# An antibody Fv against a Pseudomonas DUF5329 protein

A lysine at the end of a helix stood out in this site on the Pseudomonas DUF5329 domain-containing protein, lying between heavy-chain glutamates and light-chain phenylalanines of the antibody. All structures and effects described here are a model's predictions, plausible but never measured.

Target: MRMWMMATGICLVAIVSNAQAQTPPQATQEIKGLLDFVEHSECRFVRNGGEFPGPQARAHLEKKLNYLEDKNKVNSAEDFIDLAATQSSMSGRDYEVRCPEGAQPAGAWLKRELQRQRQLH

Starting Fv: VH: QVQLVQSGAEVKKPGASVKVSCKGSGYSFKNFFIHWVRQAPGQRLEWIGEIIPRIIRTKYNQKFKGRVTLTVDISASTAYMELSSLRSEDTAVYYCAREPIDVPFLELDIWGQGTLVTVSS VL: DVVMTQSPLSLPVTPGEPASISCRSSQSYVTRRGNTFLNWYLQKPGQSPQLLIYGVSNRASGVPDRFSGSGSGTDFTLKISRVEAEDVGVYYCMQFSGNSITFGQGTKVEIK

Co-folded model of the target and the binder:
């Protein structure tokens, strides 16, 4: 008695590398919300011993974001915070914000804002 | 002094696994991507994959996906590459190299000394 | 994946003469912001690769000014204005498109 085993062919979808990859649209929207928040913040951004107002901090973070996105390193808003806004790669020092209520790590500050923005609906 | 120091040469039989270590020193280890690249005798350099220690995210060359696992031990400033189901074609020198996260440029700027893996019966 | 093709594959030179190495990509990988991640490496005999040029034309720290990189689109060139004995080895171009890294075949530069 011959049993026919139908081999279910696993269709391997080859992920072909495209010349250009993109940050997911949801991450792009959330990152824009964070950059807008930074720009309009009353806090001062502390980087490498310098202190900067919101608009200059936004410009700096956008420069890093553009570098990371050109290399397809950003899959989420959390990636942006962790890779661009948390620590200097070269020194390992945390970026800080100085607000009227006190100083705090920039990474933690932005992660809390991300959660607040997600919860507006 | 910035350096990446790799584990010593290994001889393996077909079907075995190998785990190569890469210890970083003189810089902020968790803030750099670690890439793995191999070179078979007389062949070009071949990218295996990358890991970012800070967020434990990996990308793999599709050729090695399913056989390679990249991991890190941040407390030891050490990255690991494990390659399973070894074949004679996997005989190569295996390198680690770093890429800074949040500064422009300098992809694969510092390399380890290489680890010869020989797969023979 | 982006395939990188080097020419020549073997380049015998006399010390003090110029050298030129071509690297061609199978497709353009210029980013939306106009950046091209094209690096050159030298692998001296028995050593790991060392970075020479990054971002098409920028010399890495400690690299002599006799090394220069140029190019755009799919065509890239490494030039050594005067080859010295310490410049022998295999030269690789490398592309980084964000999804993968690929290397050229290598160009072996040797003193004849």
């Amino acid at each position: 008695m011959r049993m026919w085993m139908m081999a279910t062919g696993i269709c391997l979808v080859a992920i072909v590398s495209n010349a250009q990859a993109q940050t997911p649209p949801q991450a792009t929207q959330e990152i824009k919300g964070l950059l807008d928040f930074v720009e309009h913040s009353e806090c001062r951004f502390v980087r490498n011993g310098g202190e900067f107002p919101g608009p200059q901090a936004r410009a700096h973070l956008e420069k890093k974001l553009n570098y990371l996105e050109d290399k397809n390193k950003v899959n989420s808003a959390e990636d942006f915070i962790d890779l661009a806004a948390t620590q200097s790669s070269m020194s390992g020092r945390d970026y800080e914000v100085r607000c009227p209520e006190g100083a705090q790590p920039a990474g933690a500050w932005l992660k809390r804002e991300l959660q607040r923005q997600r919860q507006l609906h | 002094q910035v350096q990446l120091v790799q584990s010593g040469a290994e001889v393996k039989k077909p079907g075995a696994s190998v785990k190569v270590s890469c210890k970083g020193s003189g810089y902020s280890f968790k803030n750099f991507f670690i890439h793995w690249v191999r070179q078979a005798p007389g062949q070009r350099l071949e990218w295996i994959g990358e890991i970012i220690p800070r967020i434990i995210r990996t990308k793999y060359n599709q050729k090695f996906k399913g056989r390679v696992t990249l991991t890190v031990d941040i407390s030891a400033s050490t990255a690991y590459m494990e390659l399973s189901s070894l074949r004679s074609e996997d005989t190569a020198v295996y390198y680690c190299a770093r890429e800074p996260i949040d500064v422009p440029f300098l992809e694969l700027d510092i390399w380890g000394q290489g680890t010869l893996v020989t797969v023979s019966s | 994946d982006v395939v990188m093709t080097q020419s020549p594959l073997s380049l015998p030179v006399t010390p003090g003469e110029p050298a030129s190495i071509s690297c061609r990509s199978s497709q353009s990988y210029v980013t939306r912001r106009g950046n091209t991640f094209l690096n050159w490496y030298l692998q001296k005999p028995g050593q790991s690769p060392q970075l020479l040029i990054y971002g098409v034309s920028n010399r890495a720290s400690g690299v002599p000014d006799r090394f220069s990189g140029s190019g755009s689109g799919t065509d890239f060139t490494l030039k050594i204005s005067r080859v010295e004995a310490e410049d022998v080895g295999v030269y690789y171009c490398m592309q980084f498109s964000g999804n993968s890294i690929t290397f050229g075949q290598g160009t072996k530069v040797e003193i004849k």

Binder residues carry H: or L:, target residues have no prefix, and numbering is sequential along each chain. The lysine was Lys71. Nearby, Lys73 paired with H:Glu50 and H:Glu99, while the light chain hydrogen-bonded to Asp70 and Asn72. The heavy chain also reached the helix bearing Asp79, Asp82 and Leu83, and the loop from Thr86 to Met90.

## 1. H:N31T

With H:N31T, binding was expected to increase relative to the starting design. The asparagine, in CDR-H1, had hydrogen-bonded to Gln87. Threonine gave that up but kept the backbone hydrogen bond to Ser89 and lay against Gln87, Ser88 and Ser89, while H:Ser28 picked up a bond to Gln87. Its compact, branched shape may have suited this loop better. The change was carried forward.

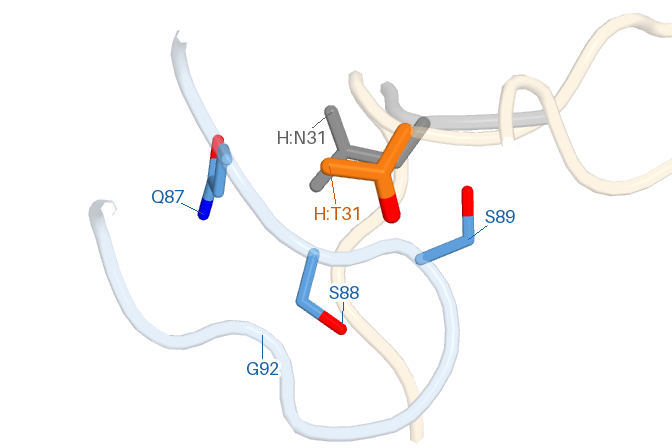
H:N31T beside Gln87, Ser88 and Ser89, with the old side chain gray, the new one orange and target residues blue. In every panel, a dashed line is a polar contact in that particular model; the text goes by what most predictions agree on, which may be fewer bonds.

## 2. H:E107A

Consider H:E107A: predicted affinity was neither raised nor lowered against the best design so far. Alanine lost this CDR-H3 glutamate's salt bridge and packing with Lys71. Perhaps H:Glu99 offered the lysine enough countercharge. The glutamate was retained.

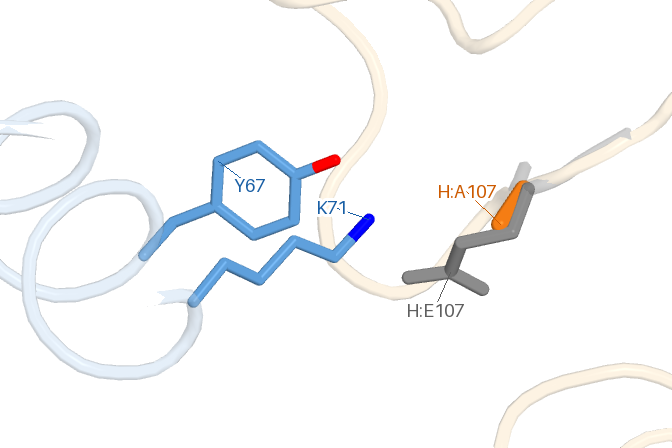
H:E107A near Tyr67 and Lys71.

## 3. L:G98H

Per the model, binding after L:G98H moved neither up nor down. This CDR-L3 glycine had only grazed Asp70, Lys71 and Asn72, and histidine found no lasting partner. Elsewhere, H:Ile55 gained contact with Leu83 and H:Glu99 lost its salt bridge to Lys73. Glycine stayed.

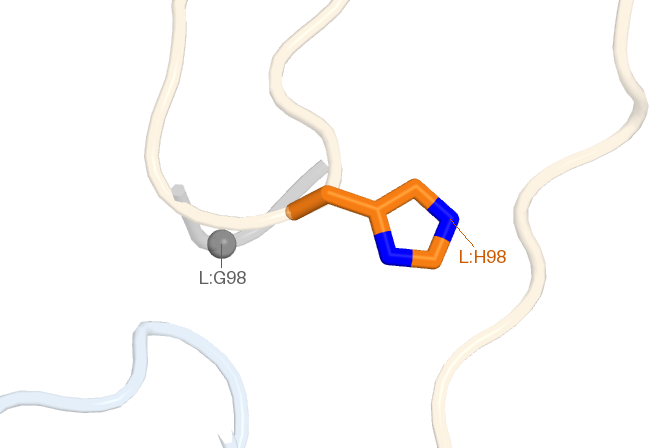
L:G98H, with the old binder laid onto the new pose and no target residue close enough to draw.

## 4. H:I101P

Once H:I101P was made, binding was expected to increase over the best design so far. Isoleucine had touched Leu83 and made a backbone hydrogen bond to Ser89, whereas proline simply rested against Ser89. Elsewhere, H:Phe33 now met Leu68, H:Ile52 met Lys73 and H:Ile55 met Leu83. Lost were the H:Ser28 bond to Gln87, the H:Thr31 contact with Ser88 and the H:Asp102 backbone bond to Ser89.

Proline restricts the backbone, so it may have held CDR-H3 in a shape that let nearby hydrophobic side chains settle onto the target. It was carried forward with H:N31T.

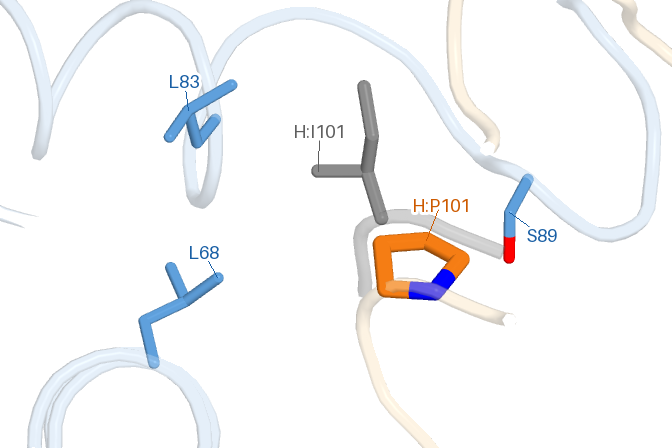
H:I101P with Leu68, Leu83 and Ser89.

## 5. H:S28Y

H:S28Y left the computed affinity about where it was. Serine had been only marginally in touch with the target loop. Tyrosine lay along Met90, Ser91 and Gly92 and hydrogen-bonded to the Ser91 backbone, while H:Asp102 lost its packing against Lys64. The wider footprint brought no evident net gain, and serine remained.

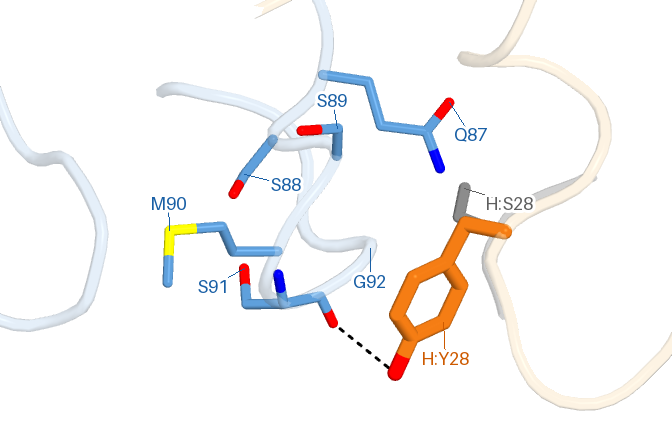
H:S28Y along the loop from Gln87 to Gly92.

## 6. H:R54S

In the model, H:R54S shifted binding in neither direction. This CDR-H2 arginine had leaned on Asp82 and Gln87, hydrogen-bonding to the latter, while serine merely brushed Leu83. A new bond from H:Thr31 to the Ser89 backbone may have compensated. The change was not kept.

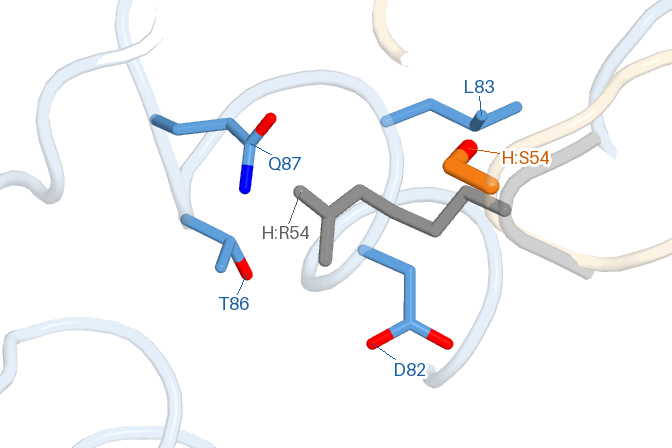
H:R54S with Asp82, Leu83, Thr86 and Gln87.

## 7. H:L106N

The H:L106N mutant was expected to stay level with the best design so far. Leucine had engaged Lys71 through a backbone hydrogen bond, and asparagine made only glancing contact. Neither that bond nor the hydrophobic side chain appeared decisive, and leucine stayed.

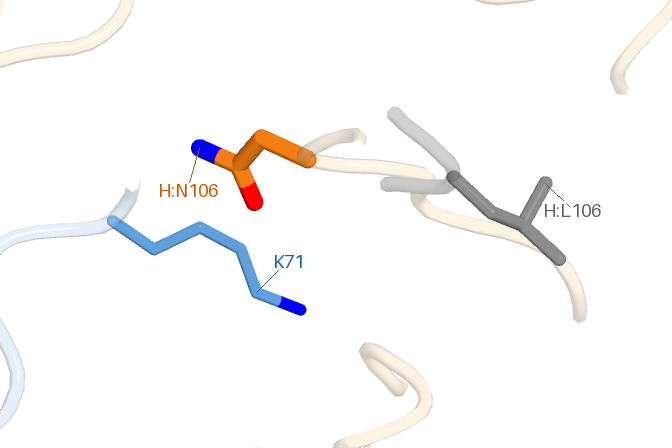
H:L106N near Lys71, with the old binder laid onto the new pose.

## 8. H:R54K

Take H:R54K: modelled affinity was essentially unchanged. Lysine preserved the positive charge, the contact with Asp82 and the hydrogen bond to Gln87, trading packing against Gln87 for a bond to the Asp82 backbone. It looked like an even exchange, and arginine was retained.

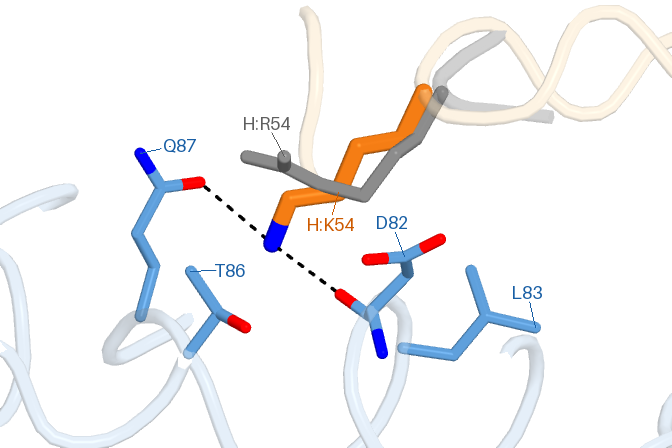
H:R54K beside Asp82, Leu83, Thr86 and Gln87.

## 9. H:T31L

Per the model, binding after H:T31L moved downward from the best design so far. Leucine touched Gln87 and Ser89 as threonine had, and H:Arg54 even gained a bond to the Asp82 backbone, so the contacts did not explain the drop. Since threonine also outranked asparagine, this polar loop may prefer a shorter side chain here. Threonine stayed.

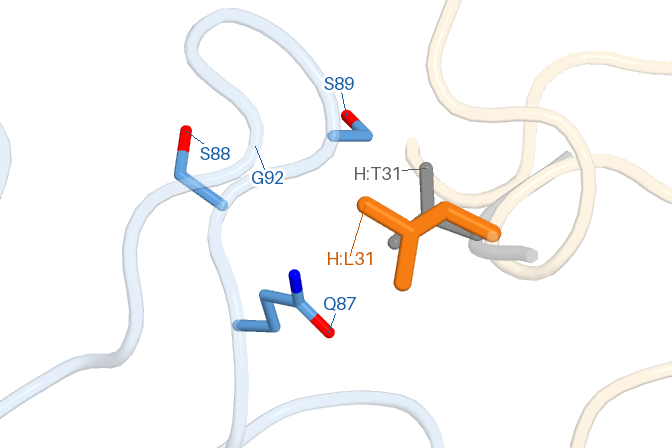
H:T31L with Gln87, Ser88, Ser89 and Gly92.

## 10. H:F33W

With H:F33W, binding was expected to decrease. Both rings lay against Leu68 and Lys73, but in the mutant H:Asp102 no longer packed against Lys64. The bulkier indole may have disturbed the seating of neighbouring CDR-H3 without finding new partners itself. Phenylalanine was kept.

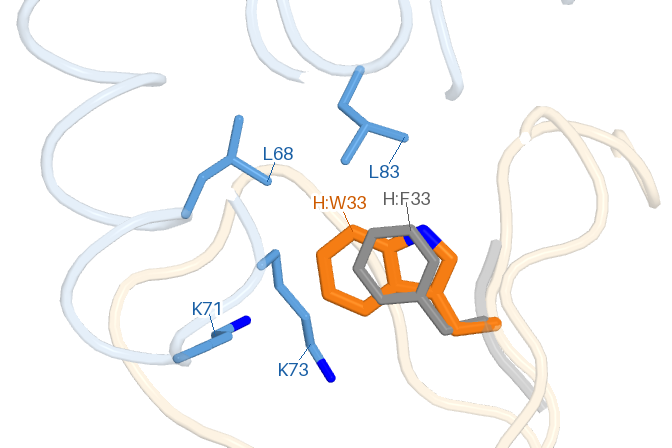
H:F33W among Leu68, Lys71, Lys73 and Leu83.

## 11. H:E99Y

For H:E99Y, predicted affinity was neither higher nor lower than that of the best design so far. Glutamate had formed salt bridges with Lys71 and Lys73. Tyrosine hydrogen-bonded to Lys71 and lay against it, while packing was lost between H:Phe33 and Leu68, H:Ile52 and Lys73, and H:Arg57 and Asn75. The ring's contact with Lys71 possibly offset these losses. Glutamate remained.

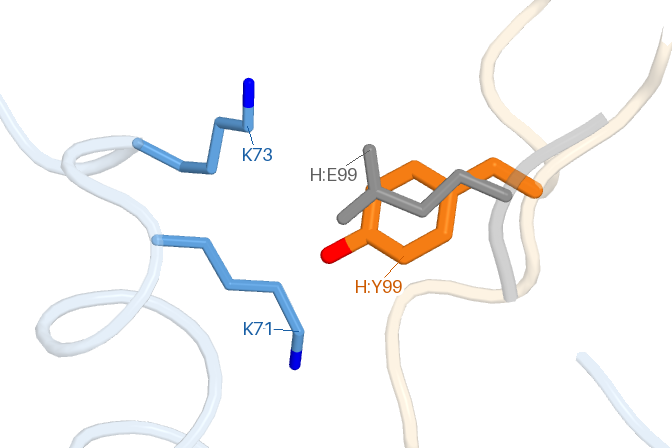
H:E99Y with Lys71 and Lys73.

## 12. H:K59Y

Modelled binding held steady after H:K59Y. Tyrosine reproduced the lysine's hydrogen bond to the Asn72 backbone, suggesting that the charge was dispensable. H:Ser28 regained its bond to Gln87, while the H:Glu99 bridge to Lys73 and the L:Gly98 backbone bond to Asn72 disappeared. The change was not adopted.

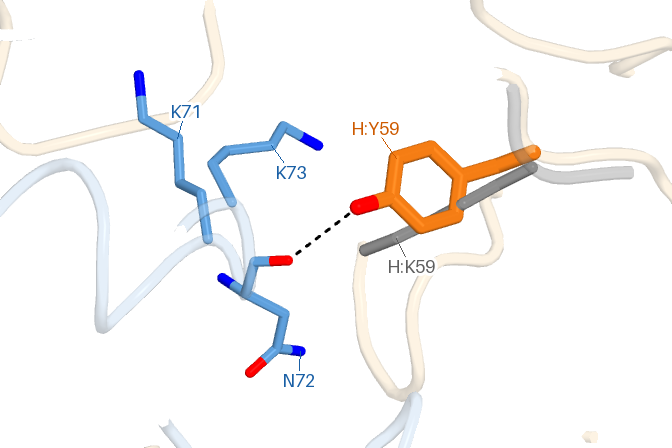
H:K59Y near Lys71, Asn72 and Lys73.

## 13. H:I55L

The H:I55L mutant was expected to bind about as well as the best design so far. Leucine kept the contacts with Asp82 and Leu83 and extended to Asp79, and H:Phe33 also reached Leu83. Either isomer seemed able to cover this helix face, and isoleucine stayed.

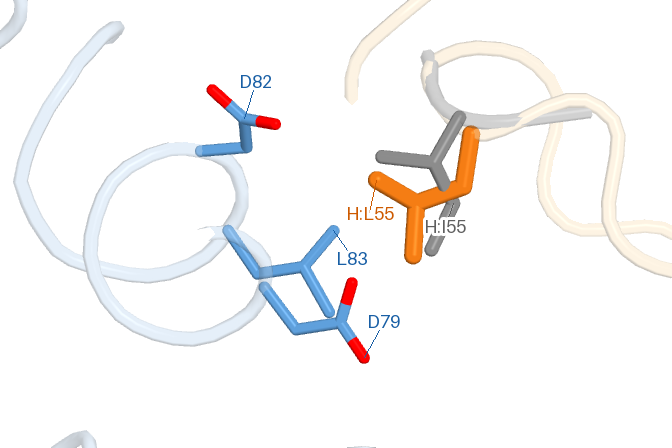
H:I55L against Asp79, Asp82 and Leu83.

## 14. H:R54P

Consider H:R54P: computed affinity neither rose nor fell. Proline exchanged the arginine's contacts with Asp82 and Gln87 for packing against Leu83. H:Lys30 met Gln87, H:Phe33 met Leu83 and H:Thr31 bonded to the Ser89 backbone, while H:Pro100 lost its backbone bond to Kys71. As with serine, neighbours may have made up the difference. Arginine was retained.

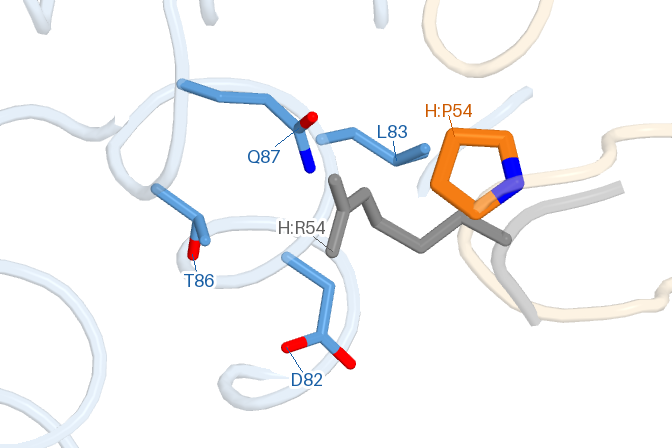
H:R54P with Asp82, Leu83, Thr86 and Gln87.

## The resulting design and what the target favors

The best design overall combined H:N31T and H:I101P. It was predicted to bind far better than the start, with a confidently modelled interface.

Final Fv: VH: QVQLVQSGAEVKKPGASVKVSCKGSGYSFKTFFIHWVRQAPGQRLEWIGEIIPRIIRTKYNQKFKGRVTLTVDISASTAYMELSSLRSEDTAVYYCAREPPDVPFLELDIWGQGTLVTVSS VL: DVVMTQSPLSLPVTPGEPASISCRSSQSYVTRRGNTFLNWYLQKPGQSPQLLIYGVSNRASGVPDRFSGSGSGTDFTLKISRVEAEDVGVYYCMQFSGNSITFGQGTKVEIK

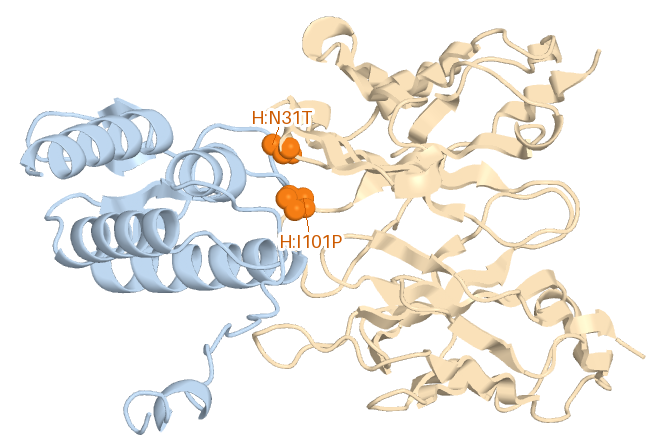
The whole final complex, with the target pale blue, the binder pale orange and the side chains from H:N31T and H:I101P as orange spheres.

The predictions favored an interface built around the target's lysines. H:Glu99 and H:Glu107 paired with Lys71, H:Glu50 and H:Glu99 with Lys73, and H:Asp102 with Lys64. L:Phe37 and L:Phe96 lay against Lys71, and H:Phe33 and H:Ile52 against Lys73. Around them, H:Arg57 paired with Asp79 and L:Arg33 with Glu69 and Asp70, while polar light-chain residues bonded to Asp70 and Asn72. Most of these positions were never varied, and H:Glu99 and H:Glu107 were individually replaceable, so a salt bridge alone did not mark a residue as essential.

The clearest predicted preferences concerned shape: compact threonine at H:31 against the Gln87 to Ser89 loop, rigid proline at H:101, and phenylalanine at H:33. H:55 accepted either isoleucine or leucine, H:59 either hydrogen-bond donor tried, and H:54 side chains as different as arginine, lysine, serine and proline. The model argued against the extra bulk of leucine at H:31 or tryptophan at H:33, and gave no reward merely for covering more of the target from H:28.